# Point mutations in a nanobody against a Fusobacterium single-strand binding family protein

The starting design was a 122-residue nanobody (VHH) modelled against a single-strand binding family protein from Fusobacterium, possibly one domain of it. None of these binders was made or assayed, and all structures and outcomes are predictions.

Target sequence: MTVETFDEYTFKNKFDPKKEAQKYELWGYVEGVKIYIKLETIGNLTIKSEKTITKGNEKFKEYELVGIVEGIDNNKYYAQIFVYEVLDSFSKEKQPEVSLNK

Starting design: QLQLVESGGGLVQAGGSLRLSCTASGFTLIMGWFRQGPGKEREFVASIYRSRGRTYYADSVKGRFTISRDNAKNTLYLQMNSLKSEDTAVYYCATGGLNVRLYDDPSSYKYWGKGTRVTVSS

Modelled complex:
């Protein structure tokens, strides 16, 4: 997962409140509309499950996070987010899988 | 709201030891320690992934500092041994929330604590 794309963009384009909101790295879809999640609200999530997964010779720790998050639209959403931690030095990052519901 | 609160800073004699703590208010995947000395840029000290099997250290602290975390308490630690005057700095706890692109680059970390001051007297 690439986390820092929006920081570089914001720096190069000077201050812009809409571009500041693009710093969020996490999003899901609700009825076809992309909803960026305020990362600070992931602290409201609890770990529902965690397990080690293997894909080929890549190993990850999978965390299932559940609860209520807030989008940058200031609405609240029920969220299920699978987050992946790389467990060895040759594995590539795996993007979170996000499910949102109104 | 994701918040990071450092503690444990203080005044210590050269050769001494100090343990820093940082409590996070929610889930974090990678956490790191950075420091900023007088007149210097913020520099990488150490980082650790949640599973604690992947740790990284700046060359200047290898062998002297140990990063660890207690996931049940959402707390990050930095055990600092054999302290030197050049270790004097404000130490910052940081996280990217989930992950970061470069574990040793401050610009990859989006959330920061306010810092805790460490002074090493000669």
């Amino acid at each position: 997962m690439t986390v820092e794309t929006f920081d570089e963009y914001t720096f190069k384009n000077k201050f812009d409140p809409k571009k500041e909101a693009q710093k969020y790295e996490l999003w899901g879809y609700v009825e076809g509309v992309k909803i960026y999640i305020k990362l600070e609200t992931i602290g409201n999530l609890t770990i529902k499950s965690e397990k080690t997964i293997t894909k080929g010779n890549e190993k990850f720790k999978e965390y299932e996070l559940v609860g209520i998050v807030e989008g940058i639209d200031n609405n609240k959403y029920y969220a299920q987010i699978f987050v992946y931690e790389v467990l060895d030095s040759f594995s590539k990052e795996k993007q979170p899988e996000v499910s949102l519901n109104k | 709201q994701l918040q990071l609160v450092e503690s444990g800073g203080g005044l210590v004699q050269a050769g001494g030891s100090l343990r820093l703590s940082c409590t996070a208010s929610g889930f974090t995947l990678i956490m790191g320690w950075f420091r900023q000395g007088p007149g210097k840029e913020r520099e990488f000290v150490a980082s650790i992934y949640r599973s604690r099997g992947r740790t990284y250290y700046a060359d200047s602290v290898k062998g002297r500092f140990t990063i660890s975390r207690d996931n049940a308490k959402n707390t990050l630690y930095l055990q600092m041994n054999s302290l030197k005057s050049e270790d004097t700095a404000v130490y910052y706890c940081a996280t990217g929330g989930l992950n970061v692109r470069l574990y040793d680059d401050p610009s990859s970390y989006k959330y920061w604590g306010k810092g805790t001051r460490v002074t090493v007297s000669s």

Numbering runs sequentially along each chain, without an antibody scheme.

The nanobody sat across the target's strands and a neighboring helix. On the strands, binder F27 rested on target I47, Y63 and L65, and binder L29 on target Y63, V83 and E85. Binder Y49, R50, S51 and R54 added packing and hydrogen bonds around target Y63, E85 and V86. Binder L98 lay against target L26, I42 and V83. Elsewhere, binder Q1 met target E40, binder N99 met target E93, and binder R101 formed a salt bridge with target E8.

## L29F

L29F scored below the starting design and was dropped. The binder's leucine had fitted against target Y63, V83 and E85, whereas the mutant could not be placed reliably. A rigid ring may have been too bulky for that spot.

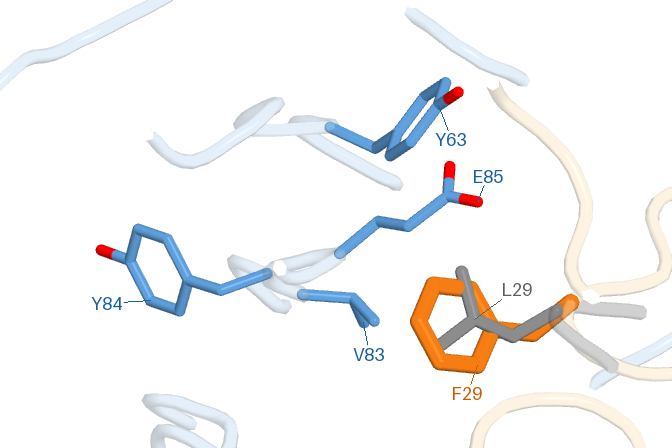
L29F beside target Y63, V83 and E85, with the old side chain gray, the new one orange and target residues blue. In every panel, a dashed line is a polar contact in that particular model; the text follows the consensus of the predictions, so the two can differ.

## K110F

Predicted binding was weaker with K110F, so the start remained the running best. The lysine had only grazed target K23 and L39, and the mutant had no dependable pose. Such light contacts did not explain the loss.

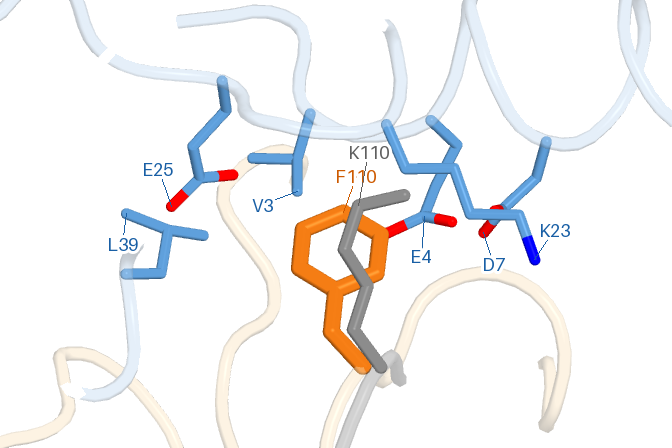
K110F laid onto the earlier pose, near target K23, E25 and L39.

## Y111F

Y111F was predicted to stabilize the complex and became the running best. Tyrosine had brushed L39 and E40 on the target helix, while phenylalanine packed against both in a shifted pose. Removing the hydroxyl probably let the ring settle closer to their nonpolar parts.

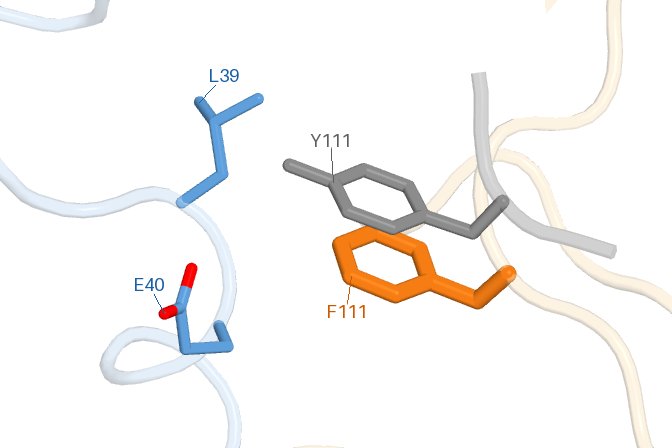
Y111F with target L39 and E40.

## S51Q

Added to the Y111F design, S51Q scored below it and was not kept. In the running best, the serine lay against target K61 and made a backbone hydrogen bond to target E85. Glutamine kept that bond, added one to target Y63 and packed against target E85 and L87. However, the pose moved, binder L29 left target Y63, and a bond between the backbones of binder L2 and target E40 disappeared. Those losses may have outweighed the local gains.

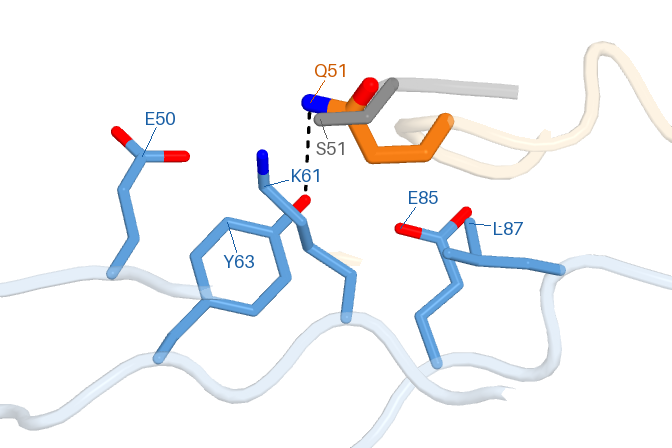
S51Q among target K61, Y63, E85 and L87.

## L29Y

L29Y scored far below the running best and was discarded. Leucine's packing against target Y63, V83 and E85 gave way to a model with no trustworthy placement. As with phenylalanine, the likely difficulty was fitting an aromatic ring against the strands.

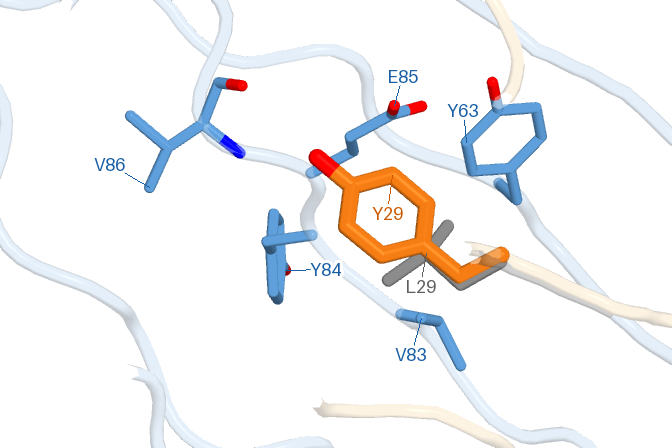
L29Y superimposed on the earlier pose, with target Y63, V83 and E85.

## Y49K

Y49K left predicted binding about the same, and the running best stood. Tyrosine had leaned on target E85. In a shifted pose, lysine hydrogen-bonded to the backbone of target V86 and formed a salt bridge with target E93. These may only have repaid the lost packing and the cost of taking a charge out of water.

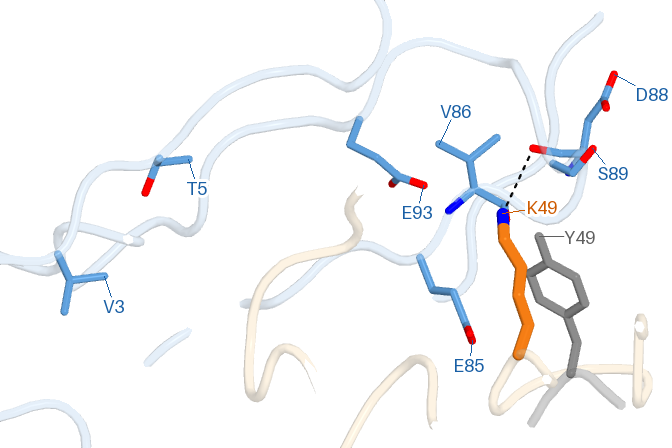
Y49K near target E85, V86 and E93.

## L102V

The L102V mutant scored about level with the running best and was not adopted. The pose shifted, but neither side chain held a steady contact with the target, consistent with a position outside the core interface.

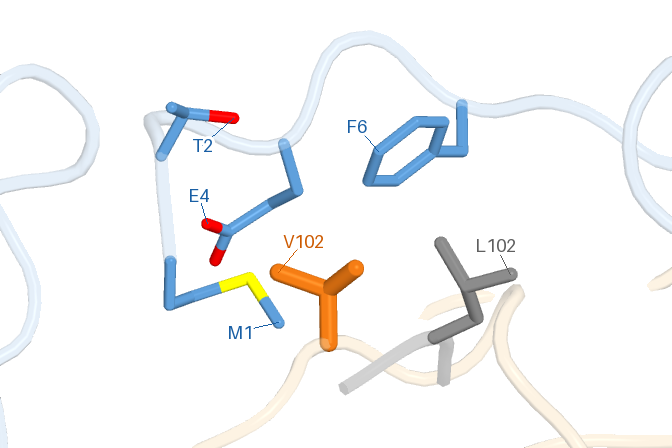
L102V near target M1, T2, E4 and F6, with the old binder laid onto the new pose.

## Y49E

Y49E made little difference to predicted binding, so tyrosine stayed. Packing against target E85 was replaced by a negative charge close to that same acid. As the pose moved, binder K110 gained a salt bridge with target E25, which may have offset the repulsion. Binder position 49 had thus tolerated either charge.

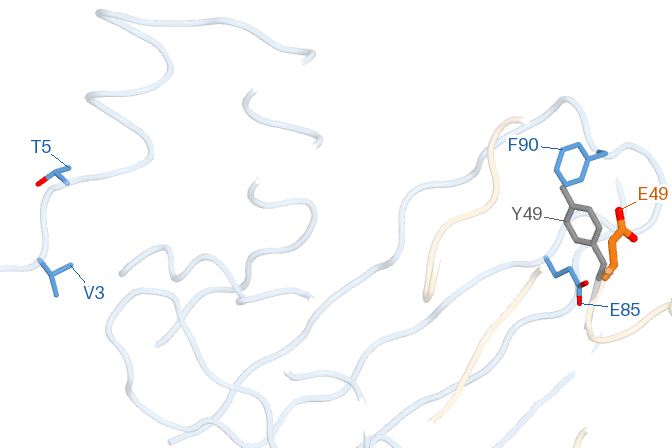
Y49E with target V3, T5, E85 and F90.

## S51E

S51E was predicted to destabilize the complex and was set aside. Glutamate retained serine's contact with target K61 and its backbone bond to target E85, adding a salt bridge to that lysine and packing against target L87. The shifted pose also put it near the like charge of target E50. Repulsion could have contributed, but neutral glutamine had also scored below serine, suggesting size as a shared cause.

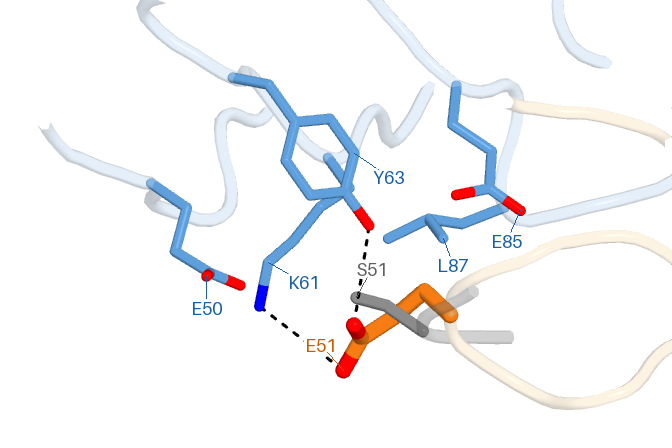
S51E among target E50, K61, E85 and L87.

## R50L

Predicted binding was much weaker with R50L, and arginine was retained. It had lain against target Y63 and made a backbone hydrogen bond to target E85, while the mutant found no reliable pose. Leucine may have lacked the reach to cover the tyrosine ring, or the positive charge to complement the nearby acid.

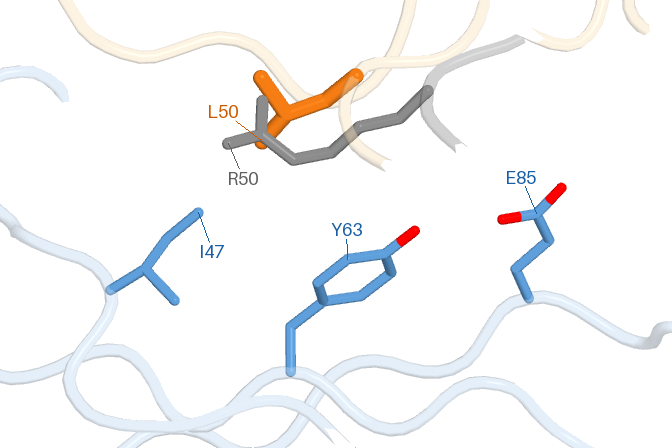
R50L beside target I47, Y63 and E85.

## S51N

S51N scored below the running best and was dropped. Asparagine preserved the backbone bond to target E85, but the pose shifted and its packing partner was target L87, where serine's had been target K61. Glutamine, glutamate and asparagine are all larger than serine, so the site appeared to prefer a small residue.

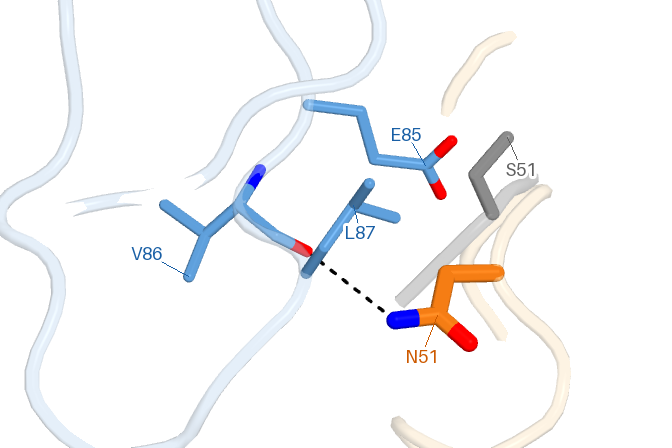
S51N with target E85, V86 and L87, the old binder superimposed on the new pose.

## L29F on the Y111F background

With Y111F in place, L29F scored far below the running best and was again rejected. Leucine had still contacted target Y63, V83 and E85, and the mutant's placement was again uncertain. The apparent intolerance of a ring held in both backgrounds.

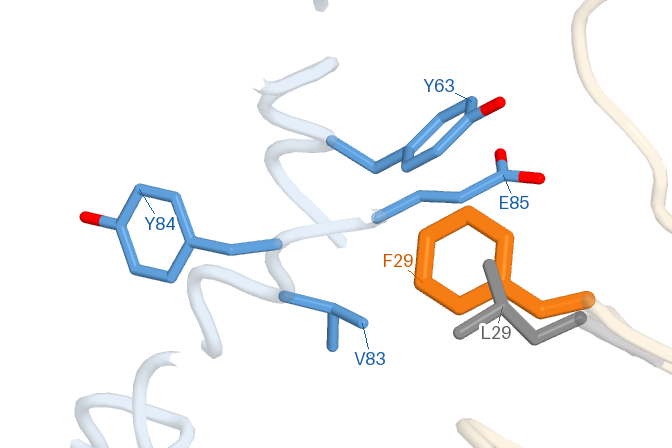
L29F laid onto the earlier pose, beside target Y63, V83, Y84 and E85.

## D104F

D104F was predicted to leave the complex about as stable as before and was not carried forward. Aspartate had made no lasting target contact, whereas phenylalanine reached target F6 and F11. In the altered pose, binder L29 lost its contact with target Y63, so the new aromatic packing may have been cancelled by a poorer fit on the strands.

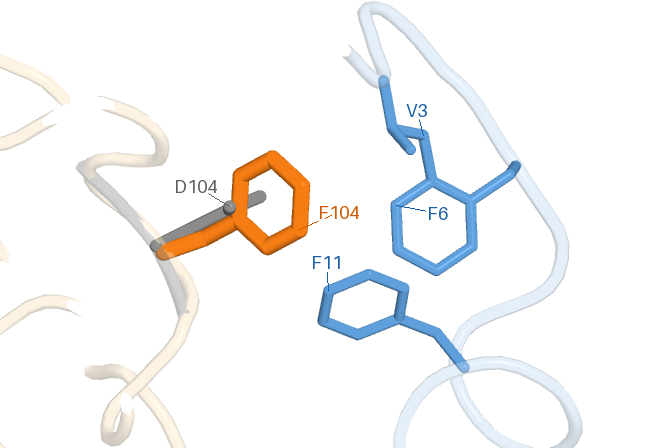
D104F near target V3, F6 and F11, with the old binder overlaid on the new pose.

## G26A

G26A was predicted to destabilize the complex greatly, so glycine stayed. It had only skimmed G43 on the target helix, and the alanine mutant could not be positioned with confidence. There may have been no room for a methyl group, or the loop carrying binder F27 may have needed glycine's backbone freedom.

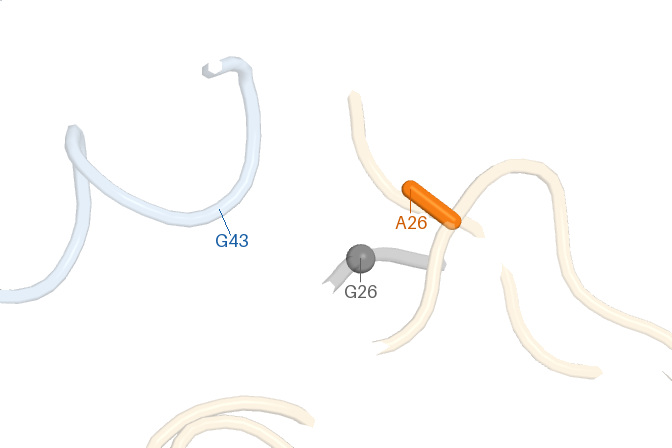
G26A next to target G43.

## L102F

With L102F, predicted binding was weaker and the running best was unchanged. The pose moved, yet neither leucine nor phenylalanine engaged the target consistently. The contacts did not show why this differed from the neutral result with valine.

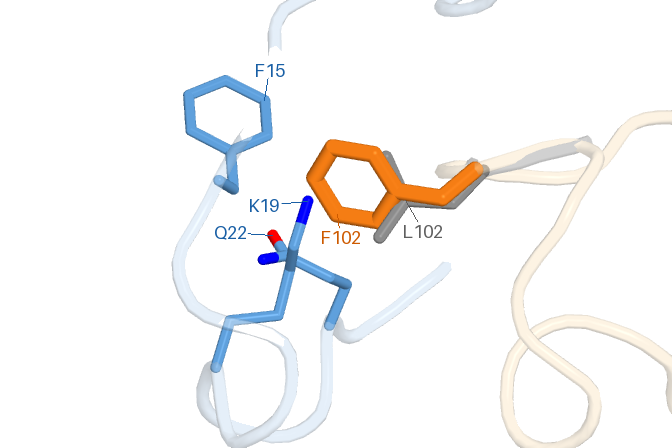
L102F near target F15, K19 and Q22, with the old binder laid onto the new pose.

## G53A

G53A scored above the running best and was carried forward alongside Y111F. Glycine had no steady target contact, and alanine only grazed target L87. As the pose shifted, binder R54 gained a salt bridge with target E93 and binder K110 packed against target L39, although binder R50 lost its backbone bond to target E85. The benefit was probably indirect, perhaps from a stiffer loop that favored this arrangement.

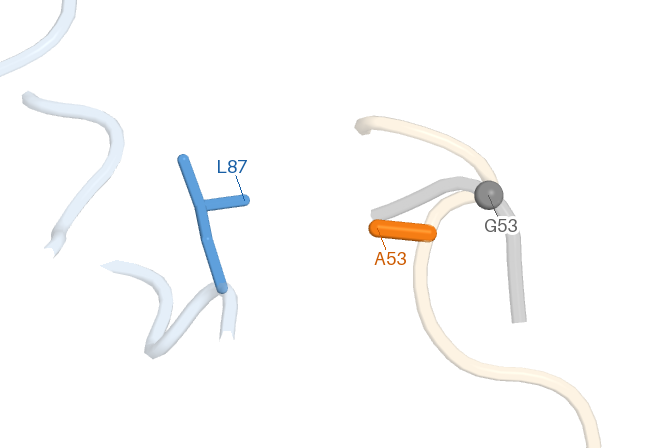
G53A beside target L87.

## R54Y

R54Y scored far below the G53A/Y111F design and was not kept. Arginine had hydrogen-bonded to the backbone of target V86 and paired with target E93. Tyrosine bonded to the backbones of target V86 and D88 and packed against target L87 and D88. The salt bridge was gone, however, and the shifted pose took binder L98 off target L26. Together these losses probably cost more than the new contacts returned.

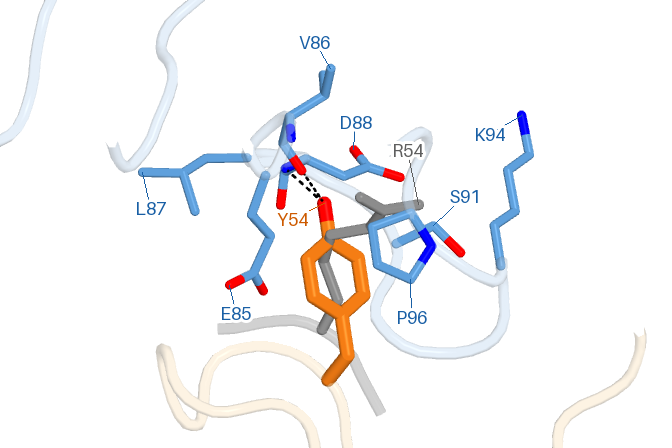
R54Y among target V86, L87 and D88.

## G53A/Y111F and what the target wants

The best design overall was G53A/Y111F, which scored far above the start. Its interface was predicted with moderate confidence.

Final design: QLQLVESGGGLVQAGGSLRLSCTASGFTLIMGWFRQGPGKEREFVASIYRSRARTYYADSVKGRFTISRDNAKNTLYLQMNSLKSEDTAVYYCATGGLNVRLYDDPSSYKFWGKGTRVTVSS

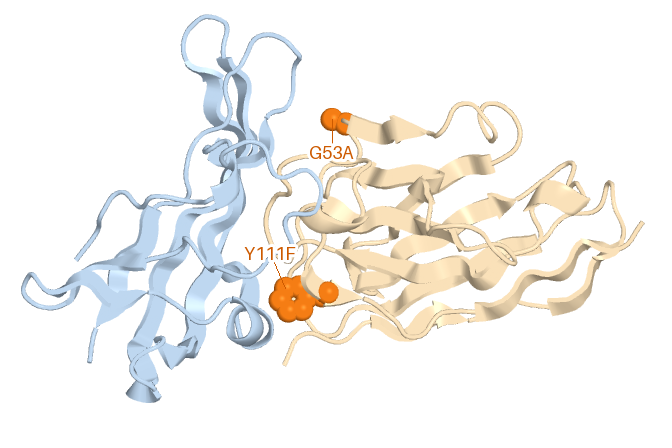
The final complex, with the target pale blue, the binder pale orange and the side chains of binder A53 and F111 as orange spheres.

The predictions favored a hydrophobic core, with binder F27 and L29 covering the target's strands around Y63 and V83, and binder L98 against target L26, L39, I42 and V83. Binder F27 and L98 were never mutated, so their importance was inferred from contacts alone. Binder position 29 preferred leucine to either aromatic residue, while position 111 preferred phenylalanine to tyrosine against target L39 and E40.

Along the target's acidic stretch from E85 to E93, the predictions favored arginine at binder positions 50 and 54, the first lying on target Y63 and the second bonding to target V86 and E93. Between them, small residues did best: serine at 51 and alanine at 53. Binder positions 49 and 104 accepted the substitutions tried without benefit.

The models argued against a ring at binder position 29, 102 or 110, enlarging binder G26 or S51, and trading binder R50 or R54 for the uncharged residues tried. Extra contacts from a new side chain brought no predicted gain when the core packing of binder L29 or L98 was lost in part.